The target is the thiamine biosynthesis protein ThiS from Verrucomicrobiota.

Target sequence: MKTVTVNGQPREVAASTAAELVEELGLPAPTVLVEINGKALHRSEWPTEAISEGGVIEILRVSAGG

Starting nanobody, numbered sequentially along the chain: QVQLVESGGGLVQPGGSLRLSCAASGSISSMYSVGWYRQAPGEQRESVASMNSGGKTYYADSVKGRFTISRDNAKNTVALQMNSLKPEDTAVYYCHALGLYRGTLVDYWGQGTQVTVSS

Backbone model:
Amino acid sequence: MKTVTVNGQPREVAASTAAELVEELGLPAPTVLVEINGKALHRSEWPTEAISEGGVIEILRVSAGG
Amino acid sequence: QVQLVESGGGLVQPGGSLRLSCAASGSISSMYSVGWYRQAPGEQRESVASMNSGGKTYYADSVKGRFTISRDNAKNTVALQMNSLKPEDTAVYYCHALGLYRGTLVDYWGQGTQVTVSS
Repeated sequence: MKTVTVNGQPREVAASTAAELVEELGLPAPTVLVEINGKALHRSEWPTEAISEGGVIEILRVSAGG
Repeated sequence: QVQLVESGGGLVQPGGSLRLSCAASGSISSMYSVGWYRQAPGEQRESVASMNSGGKTYYADSVKGRFTISRDNAKNTVALQMNSLKPEDTAVYYCHALGLYRGTLVDYWGQGTQVTVSS
């Protein structure tokens, strides 16, 4: 487990990559965008972008439905 | 808005078992993930176990093989079966859910239930 911040909230996660984090949180991948430490990620980067201890993560919902 | 209420905490001897339960006022099946955290005095709150919407489970290394998270959508409850308890498991245990409110990710927390493992 590592401690990260997600949308301003401290959270412990097992995930090692952005893709694993989205899965762990149960988020529908098509509906979200991920930023790590100020870097906006393209979805193709999710499987390889590392989650580090103390990482600052922003998850934004794409407003495709409402 | 969802309210979470924990029960099942108490005093137990090392090697013993407890089952924590968390009742929700809203639908647990609509949550992205549900889980349990714990916090001992003077310590950071730590994740113990979680289950995502697809049913995949995640455990802290310190509890793997001893604790089991489960969800009962019909009863709208989340449970944590805690076996082979150790003094280091002593903490306040909090039920947690990750959901959506007005387009924003929201963490819901229970009030906590004390678990004390001591001879």

All structures and changes in binding described here are computed predictions, not measurements.

## Mutant 1

What happens when the binder takes Y32K in CDR1 and S53Y in CDR2?

Predicted binding is far weaker, so the starting design remains the template, the best design so far. In it, Tyr32 lies against target Gly26, Leu27 and Pro28, and Ser53 hydrogen-bonds to the Gly26 backbone. The mutant cannot be placed reliably, and either mutation could be responsible.

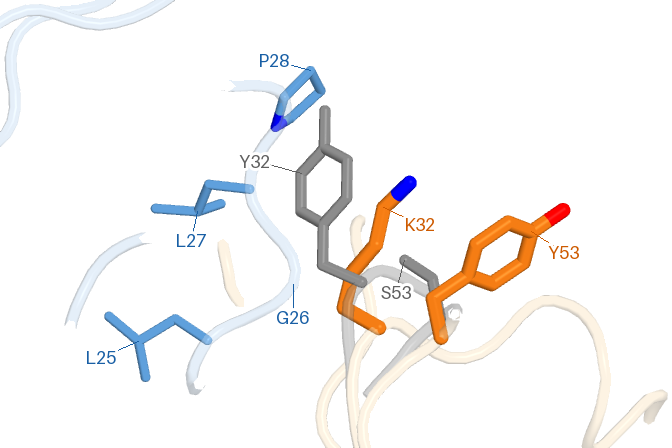
Y32K and S53Y near target Leu25 to Pro28, with old side chains gray, new ones orange and target residues blue. Here and below, any dashes link polar atoms that lie close in one sampled model; the description keeps to bonds found in a majority of the models.

## Mutant 2

How does S33V in CDR1 fare?

Predicted binding is essentially unchanged, and the template stays. Ser33 only grazes target Glu24 and Leu25. Valine settles against Leu25, and binder Leu98 gains contact with target Arg11, but this packing apparently adds little.

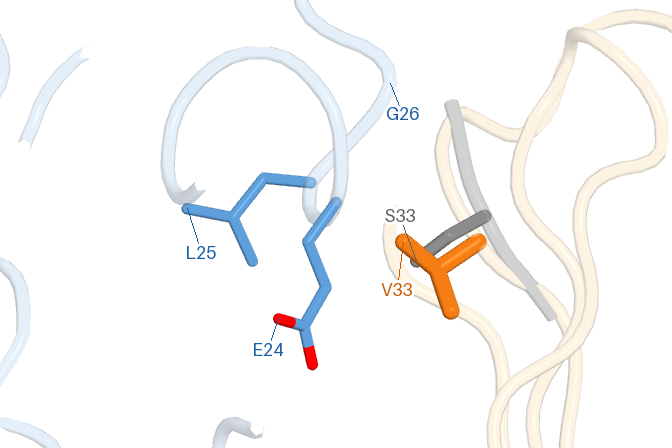
S33V beside target Glu24, Leu25 and Gly26.

## Mutant 3

What do K56Y in CDR2 and D107W in CDR3 do together?

They are predicted to impair binding severely. The template's Lys56 and Asp107 form salt bridges with target Glu23 and Arg11, respectively. Neutral rings cannot replace those charge pairs, which may explain why no dependable binding mode emerges.

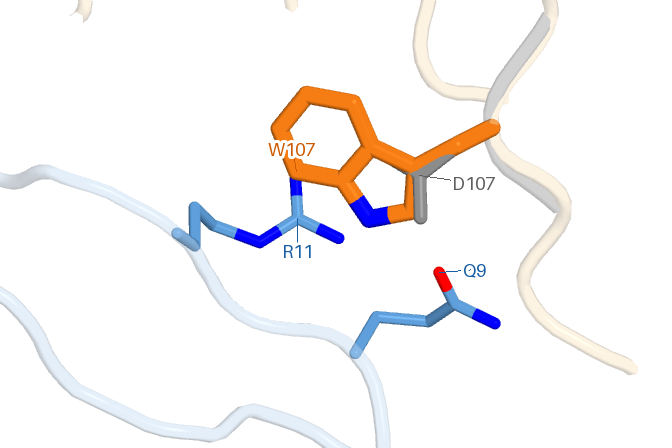
D107W overlaid on the template's pose, near target Gln9 and Arg11.

## Mutant 4

What is the effect of L105G in CDR3?

The mutant scores far below the template. Leu105 rests on target Leu27 and Ile59, whereas glycine has no side chain to cover this hydrophobic patch and may loosen the loop. The mutant's position on the target is uncertain.

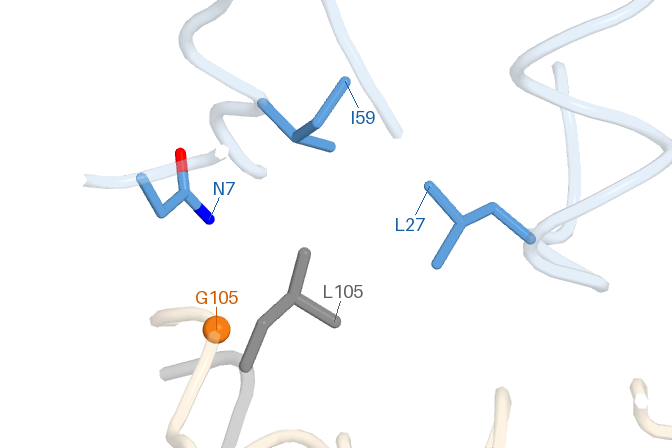
L105G near target Asn7, Leu27 and Ile59.

## Mutant 5

How does S33D in CDR1 compare with the template?

Predicted binding is greatly reduced, with no reliable complex. Since serine and valine are both tolerated, charge is the likely cause: aspartate would sit near the target's acidic Glu24 and nonpolar Leu25.

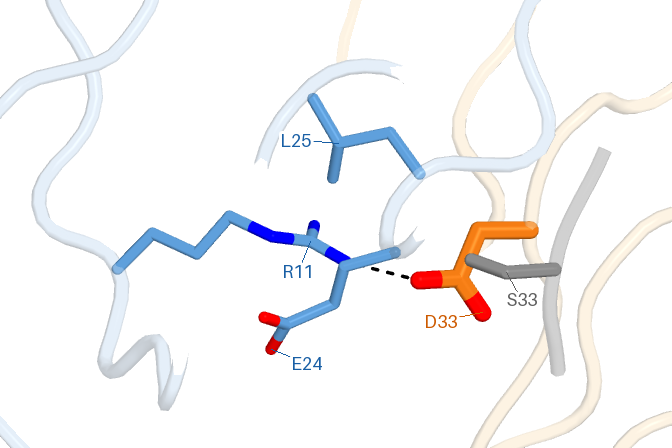
S33D near target Arg11, Glu24 and Leu25.

## Mutant 6

What follows from L100D in CDR3?

Predicted binding is stronger, and this mutant becomes the template. Leu100 simply leans on target Arg61, while aspartate forms a salt bridge with it. Binder Tyr32 also gains a hydrogen bond to Arg61. Pairing that arginine's charge appears more useful than nonpolar contact.

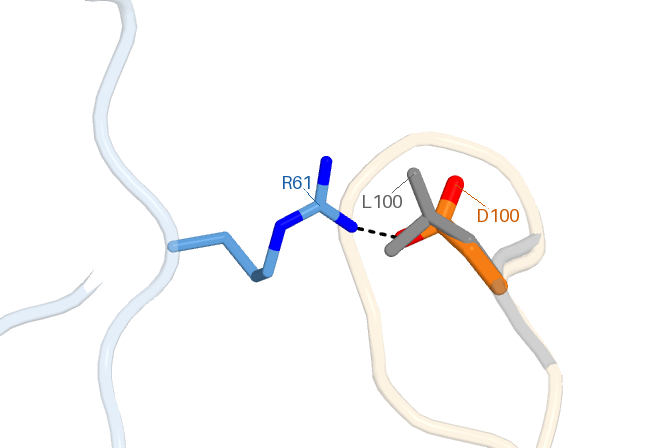
L100D beside target Arg61.

## Mutant 7

With Asp100 in the binder, what does S33V do?

It scores about level with the template and is not kept. Valine again turns serine's marginal contact with target Leu25 into packing. However, binder Tyr32 loses target Pro28 and binder Leu105 loses target Leu27, perhaps offsetting any gain.

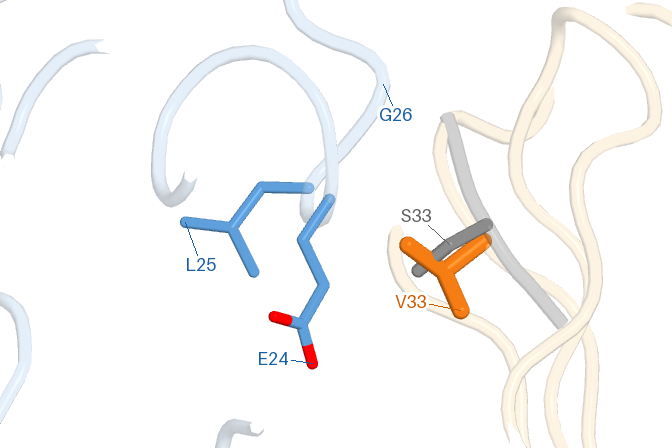
S33V near target Glu24, Leu25 and Gly26.

## Mutant 8

How does the binder respond to N52G, S53G and Y58F, all in CDR2?

It is predicted to bind much more weakly. In the template, Asn52 and Ser53 hydrogen-bond to the target backbone at Glu23 and Gly26, and Tyr58 lies against target Glu24. Removing three polar groups and adding flexible glycines may unsettle the loop, but the mutant's placement is unclear and the effects cannot be separated.

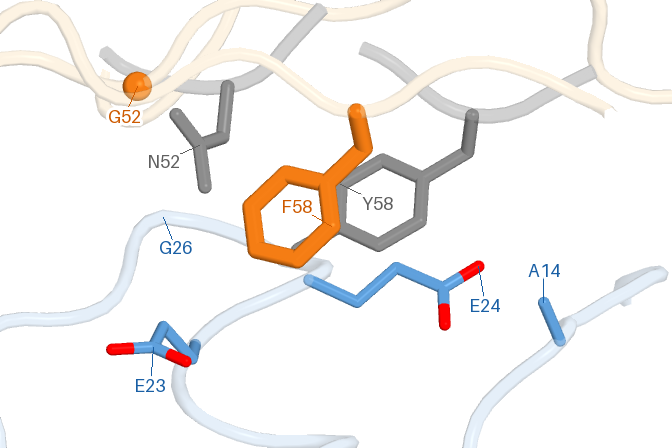
Y58F and N52G near target Ala14, Glu23, Glu24 and Gly26.

## Mutant 9

What does D100Y do in CDR3?

Predicted binding is reduced. Tyrosine still packs against target Arg61, but aspartate's salt bridge is gone. As with leucine, contact without a complementary charge seems to be worth less.

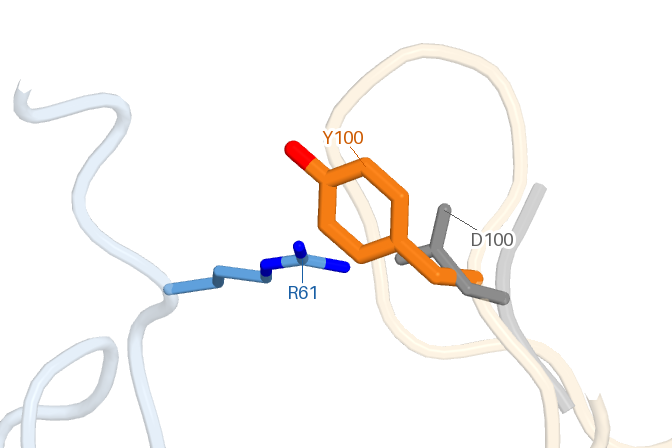
D100Y beside target Arg61.

## Mutant 10

What about D100W at the same position?

This mutant scores below the template, so Asp100 stays. Tryptophan trades the salt bridge for packing against target Arg61. Binder Tyr32 also loses its hydrogen bond to Arg61, and binder Leu105 leaves target Leu27 and Ile59, suggesting that the bulky ring disturbs its neighbors.

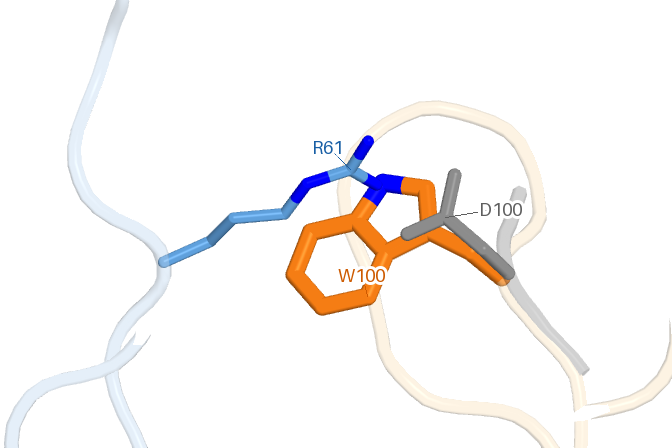
D100W beside target Arg61.

## Mutant 11

What comes of combining H96R, L98F and T104I in CDR3?

Predicted binding is improved, and all three enter the template. His96 hardly reaches target Arg11, whereas Arg96 packs against it despite their like charges, as the flat ends of arginines can. Leu98 contacts target Leu25, while Phe98 spans Arg11, Leu25 and Leu27. Neither Thr104 nor Ile104 touches the target consistently. Broader packing plausibly explains the gain, though no single mutation can be credited.

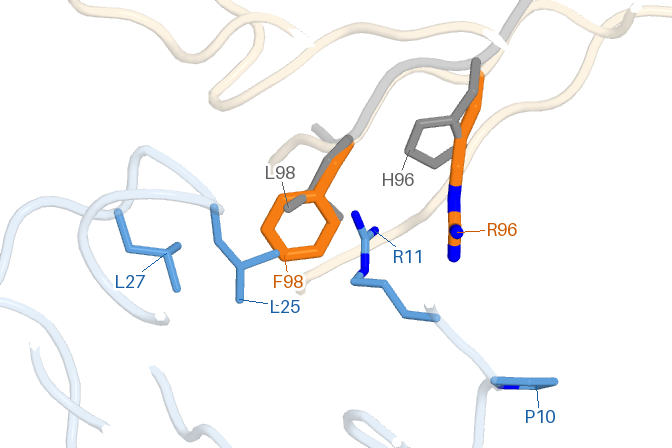
L98F and H96R near target Pro10, Arg11, Leu25 and Leu27.

## Mutant 12

How does Y58A in CDR2 affect the binder?

Predicted binding is much weaker, and the complex is poorly defined. Alanine is probably too short to reproduce the tyrosine's packing against target Glu24, suggesting that this contact helps seat CDR2.

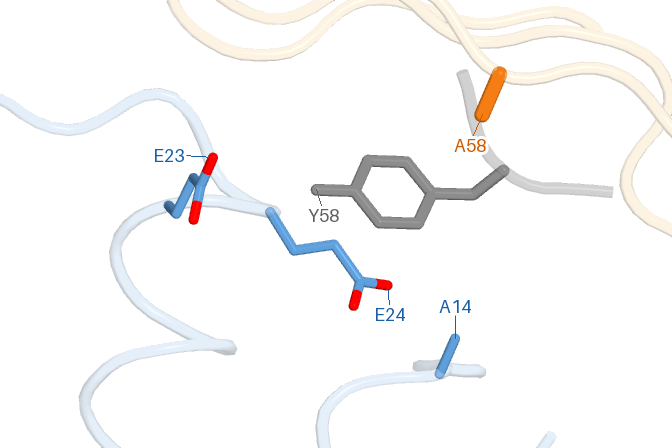
Y58A near target Ala14, Glu23 and Glu24.

## Mutant 13

Where do Y32W and S33D in CDR1, plus Y58L in CDR2, leave the design?

It scores far below the template, with no trustworthy placement. Binder Tyr32 normally covers target Gly26 to Pro28 and hydrogen-bonds to Arg61, while binder Tyr58 meets target Glu24. Both interactions are at risk, and S33D was already damaging alone, so several causes are possible.

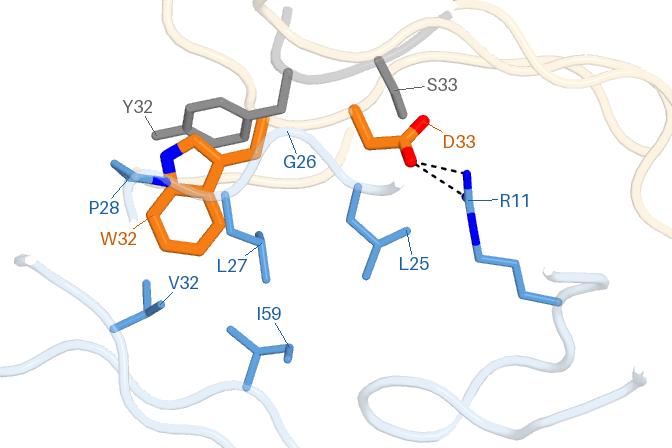
Y32W and S33D near target residues including Arg11 and Leu25 to Pro28.

## Mutant 14

What results from S53F in CDR2 with R96H in CDR3?

The pair is predicted to impair binding. Phe53 only brushes target Gly26, losing serine's hydrogen bond to its backbone, and His96 gives up most of arginine's contact with target Arg11. Either loss could matter.

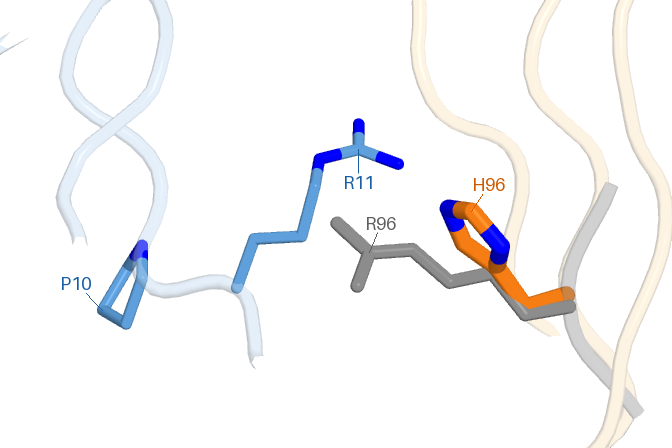
R96H near target Pro10 and Arg11.

## Mutant 15

What does K56S in CDR2 do alone?

Predicted binding is sharply reduced, and no convincing complex forms. Serine is short and uncharged, so it cannot keep lysine's salt bridge to target Glu23. That charge pair therefore looks like an important anchor.

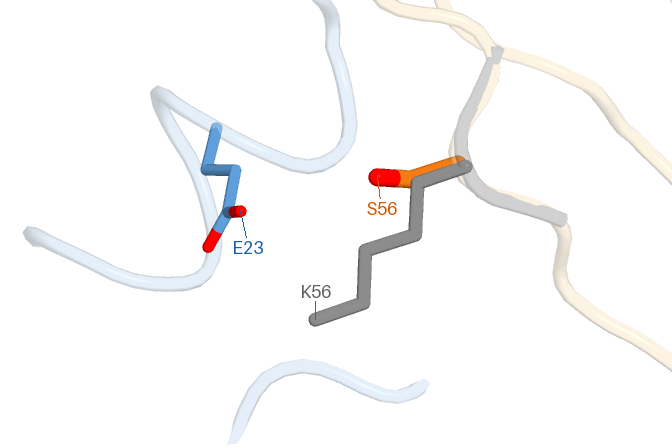
K56S overlaid on the template's pose, beside target Glu23.

## Mutant 16

How do S33V in CDR1 and S53R in CDR2 fare together?

The mutant is predicted to bind more tightly and becomes the template. Val33 packs against target Leu25, which serine only skims, and Arg53 preserves the hydrogen bond to the target's Gly26 backbone. Binder Arg96 gains one to the backbone of target Pro10. S33V was neutral on earlier templates, which points to Arg53 or the combination, but S53R is not tested alone.

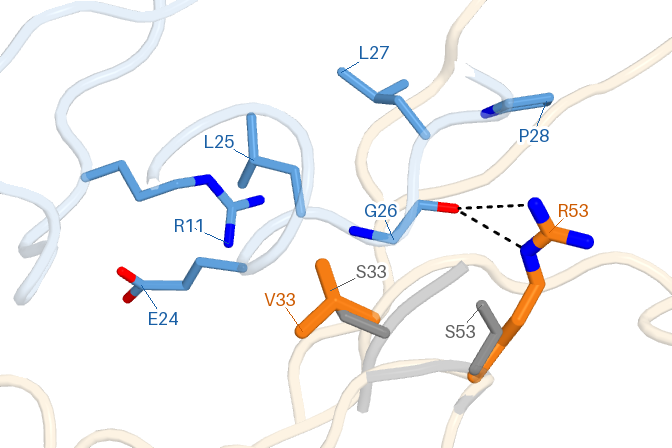
S33V and S53R near target Arg11 and Glu24 to Pro28.

## Mutant 17

What is the effect of R96H by itself?

Predicted binding is weaker. Histidine loses the hydrogen bond to target Pro10 and scarcely meets Arg11. Binder Tyr32 and Arg53 also lose their hydrogen bonds to the target. Arginine's contacts seem to outweigh any repulsion from target Arg11.

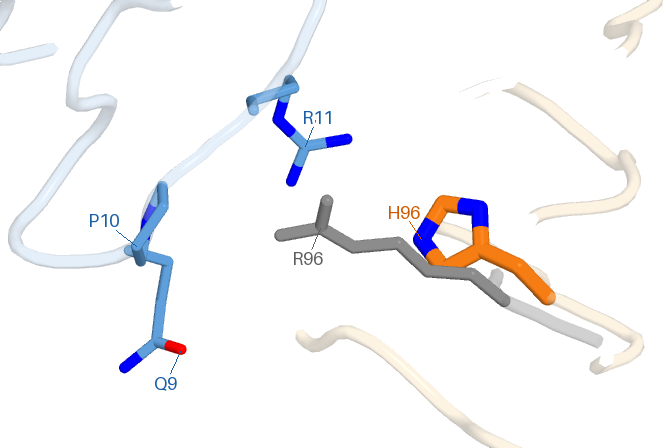
R96H near target Gln9, Pro10 and Arg11.

## Mutant 18

What happens with R96K and F98V in CDR3?

The mutant scores far below the template, and its binding geometry is unresolved. Lysine keeps the charge but lacks arginine's flat guanidinium group, which may matter beside target Pro10 and Arg11. Valine probably cannot span target Arg11, Leu25 and Leu27 as phenylalanine does. Their separate contributions are unknown.

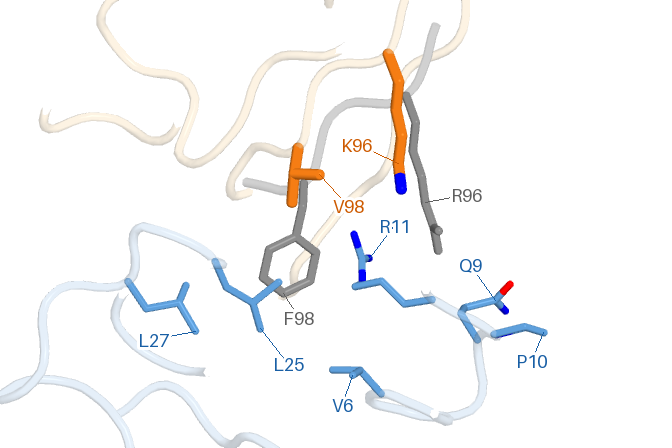
F98V and R96K near target residues including Pro10, Arg11, Leu25 and Leu27.

## The final design

Mutant 16 is the best overall, with far stronger predicted binding than the starting nanobody. It carries S33V, S53R, H96R, L98F, L100D and T104I, and its interface is modelled with confidence.

Final sequence: QVQLVESGGGLVQPGGSLRLSCAASGSISSMYVVGWYRQAPGEQRESVASMNRGGKTYYADSVKGRFTISRDNAKNTVALQMNSLKPEDTAVYYCRAFGDYRGILVDYWGQGTQVTVSS

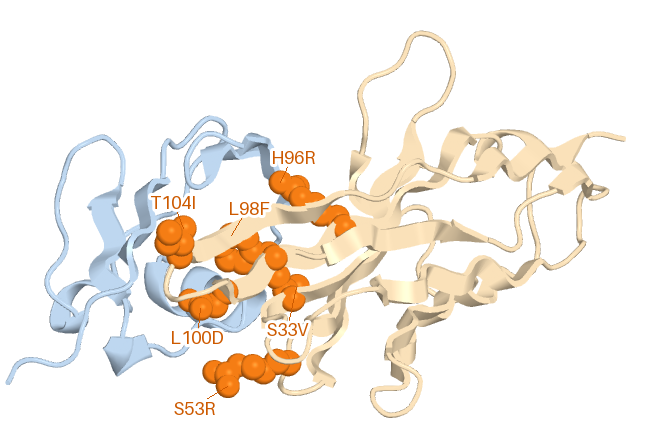
The final complex, with the target pale blue, the binder pale orange and side chains that differ from the start as orange spheres.

## What this target wants

The predictions favor complementary charges at three binder positions: Lys56 for target Glu23, Asp100 for target Arg61 and, though never tested alone, Asp107 for target Arg11. They also favor substantial hydrophobic or aromatic side chains, with binder Tyr32, Phe98 and Leu105 covering the target surface formed by Leu25 to Pro28 and Ile59, and binder Tyr58 against target Glu24.

Hydrogen bonds to the target backbone complete the modelled interface: binder Asn52 to Glu23, Arg53 to Gly26, Arg96 to Pro10 and framework Tyr37 to Glu12. Arginine is preferred over histidine at binder position 96 despite the nearby positive charge, and position 33 accepts serine or valine.

The predictions argue against aspartate at binder position 33, neutral bulk at 100, and trimming the side chains at 56, 58 or 105.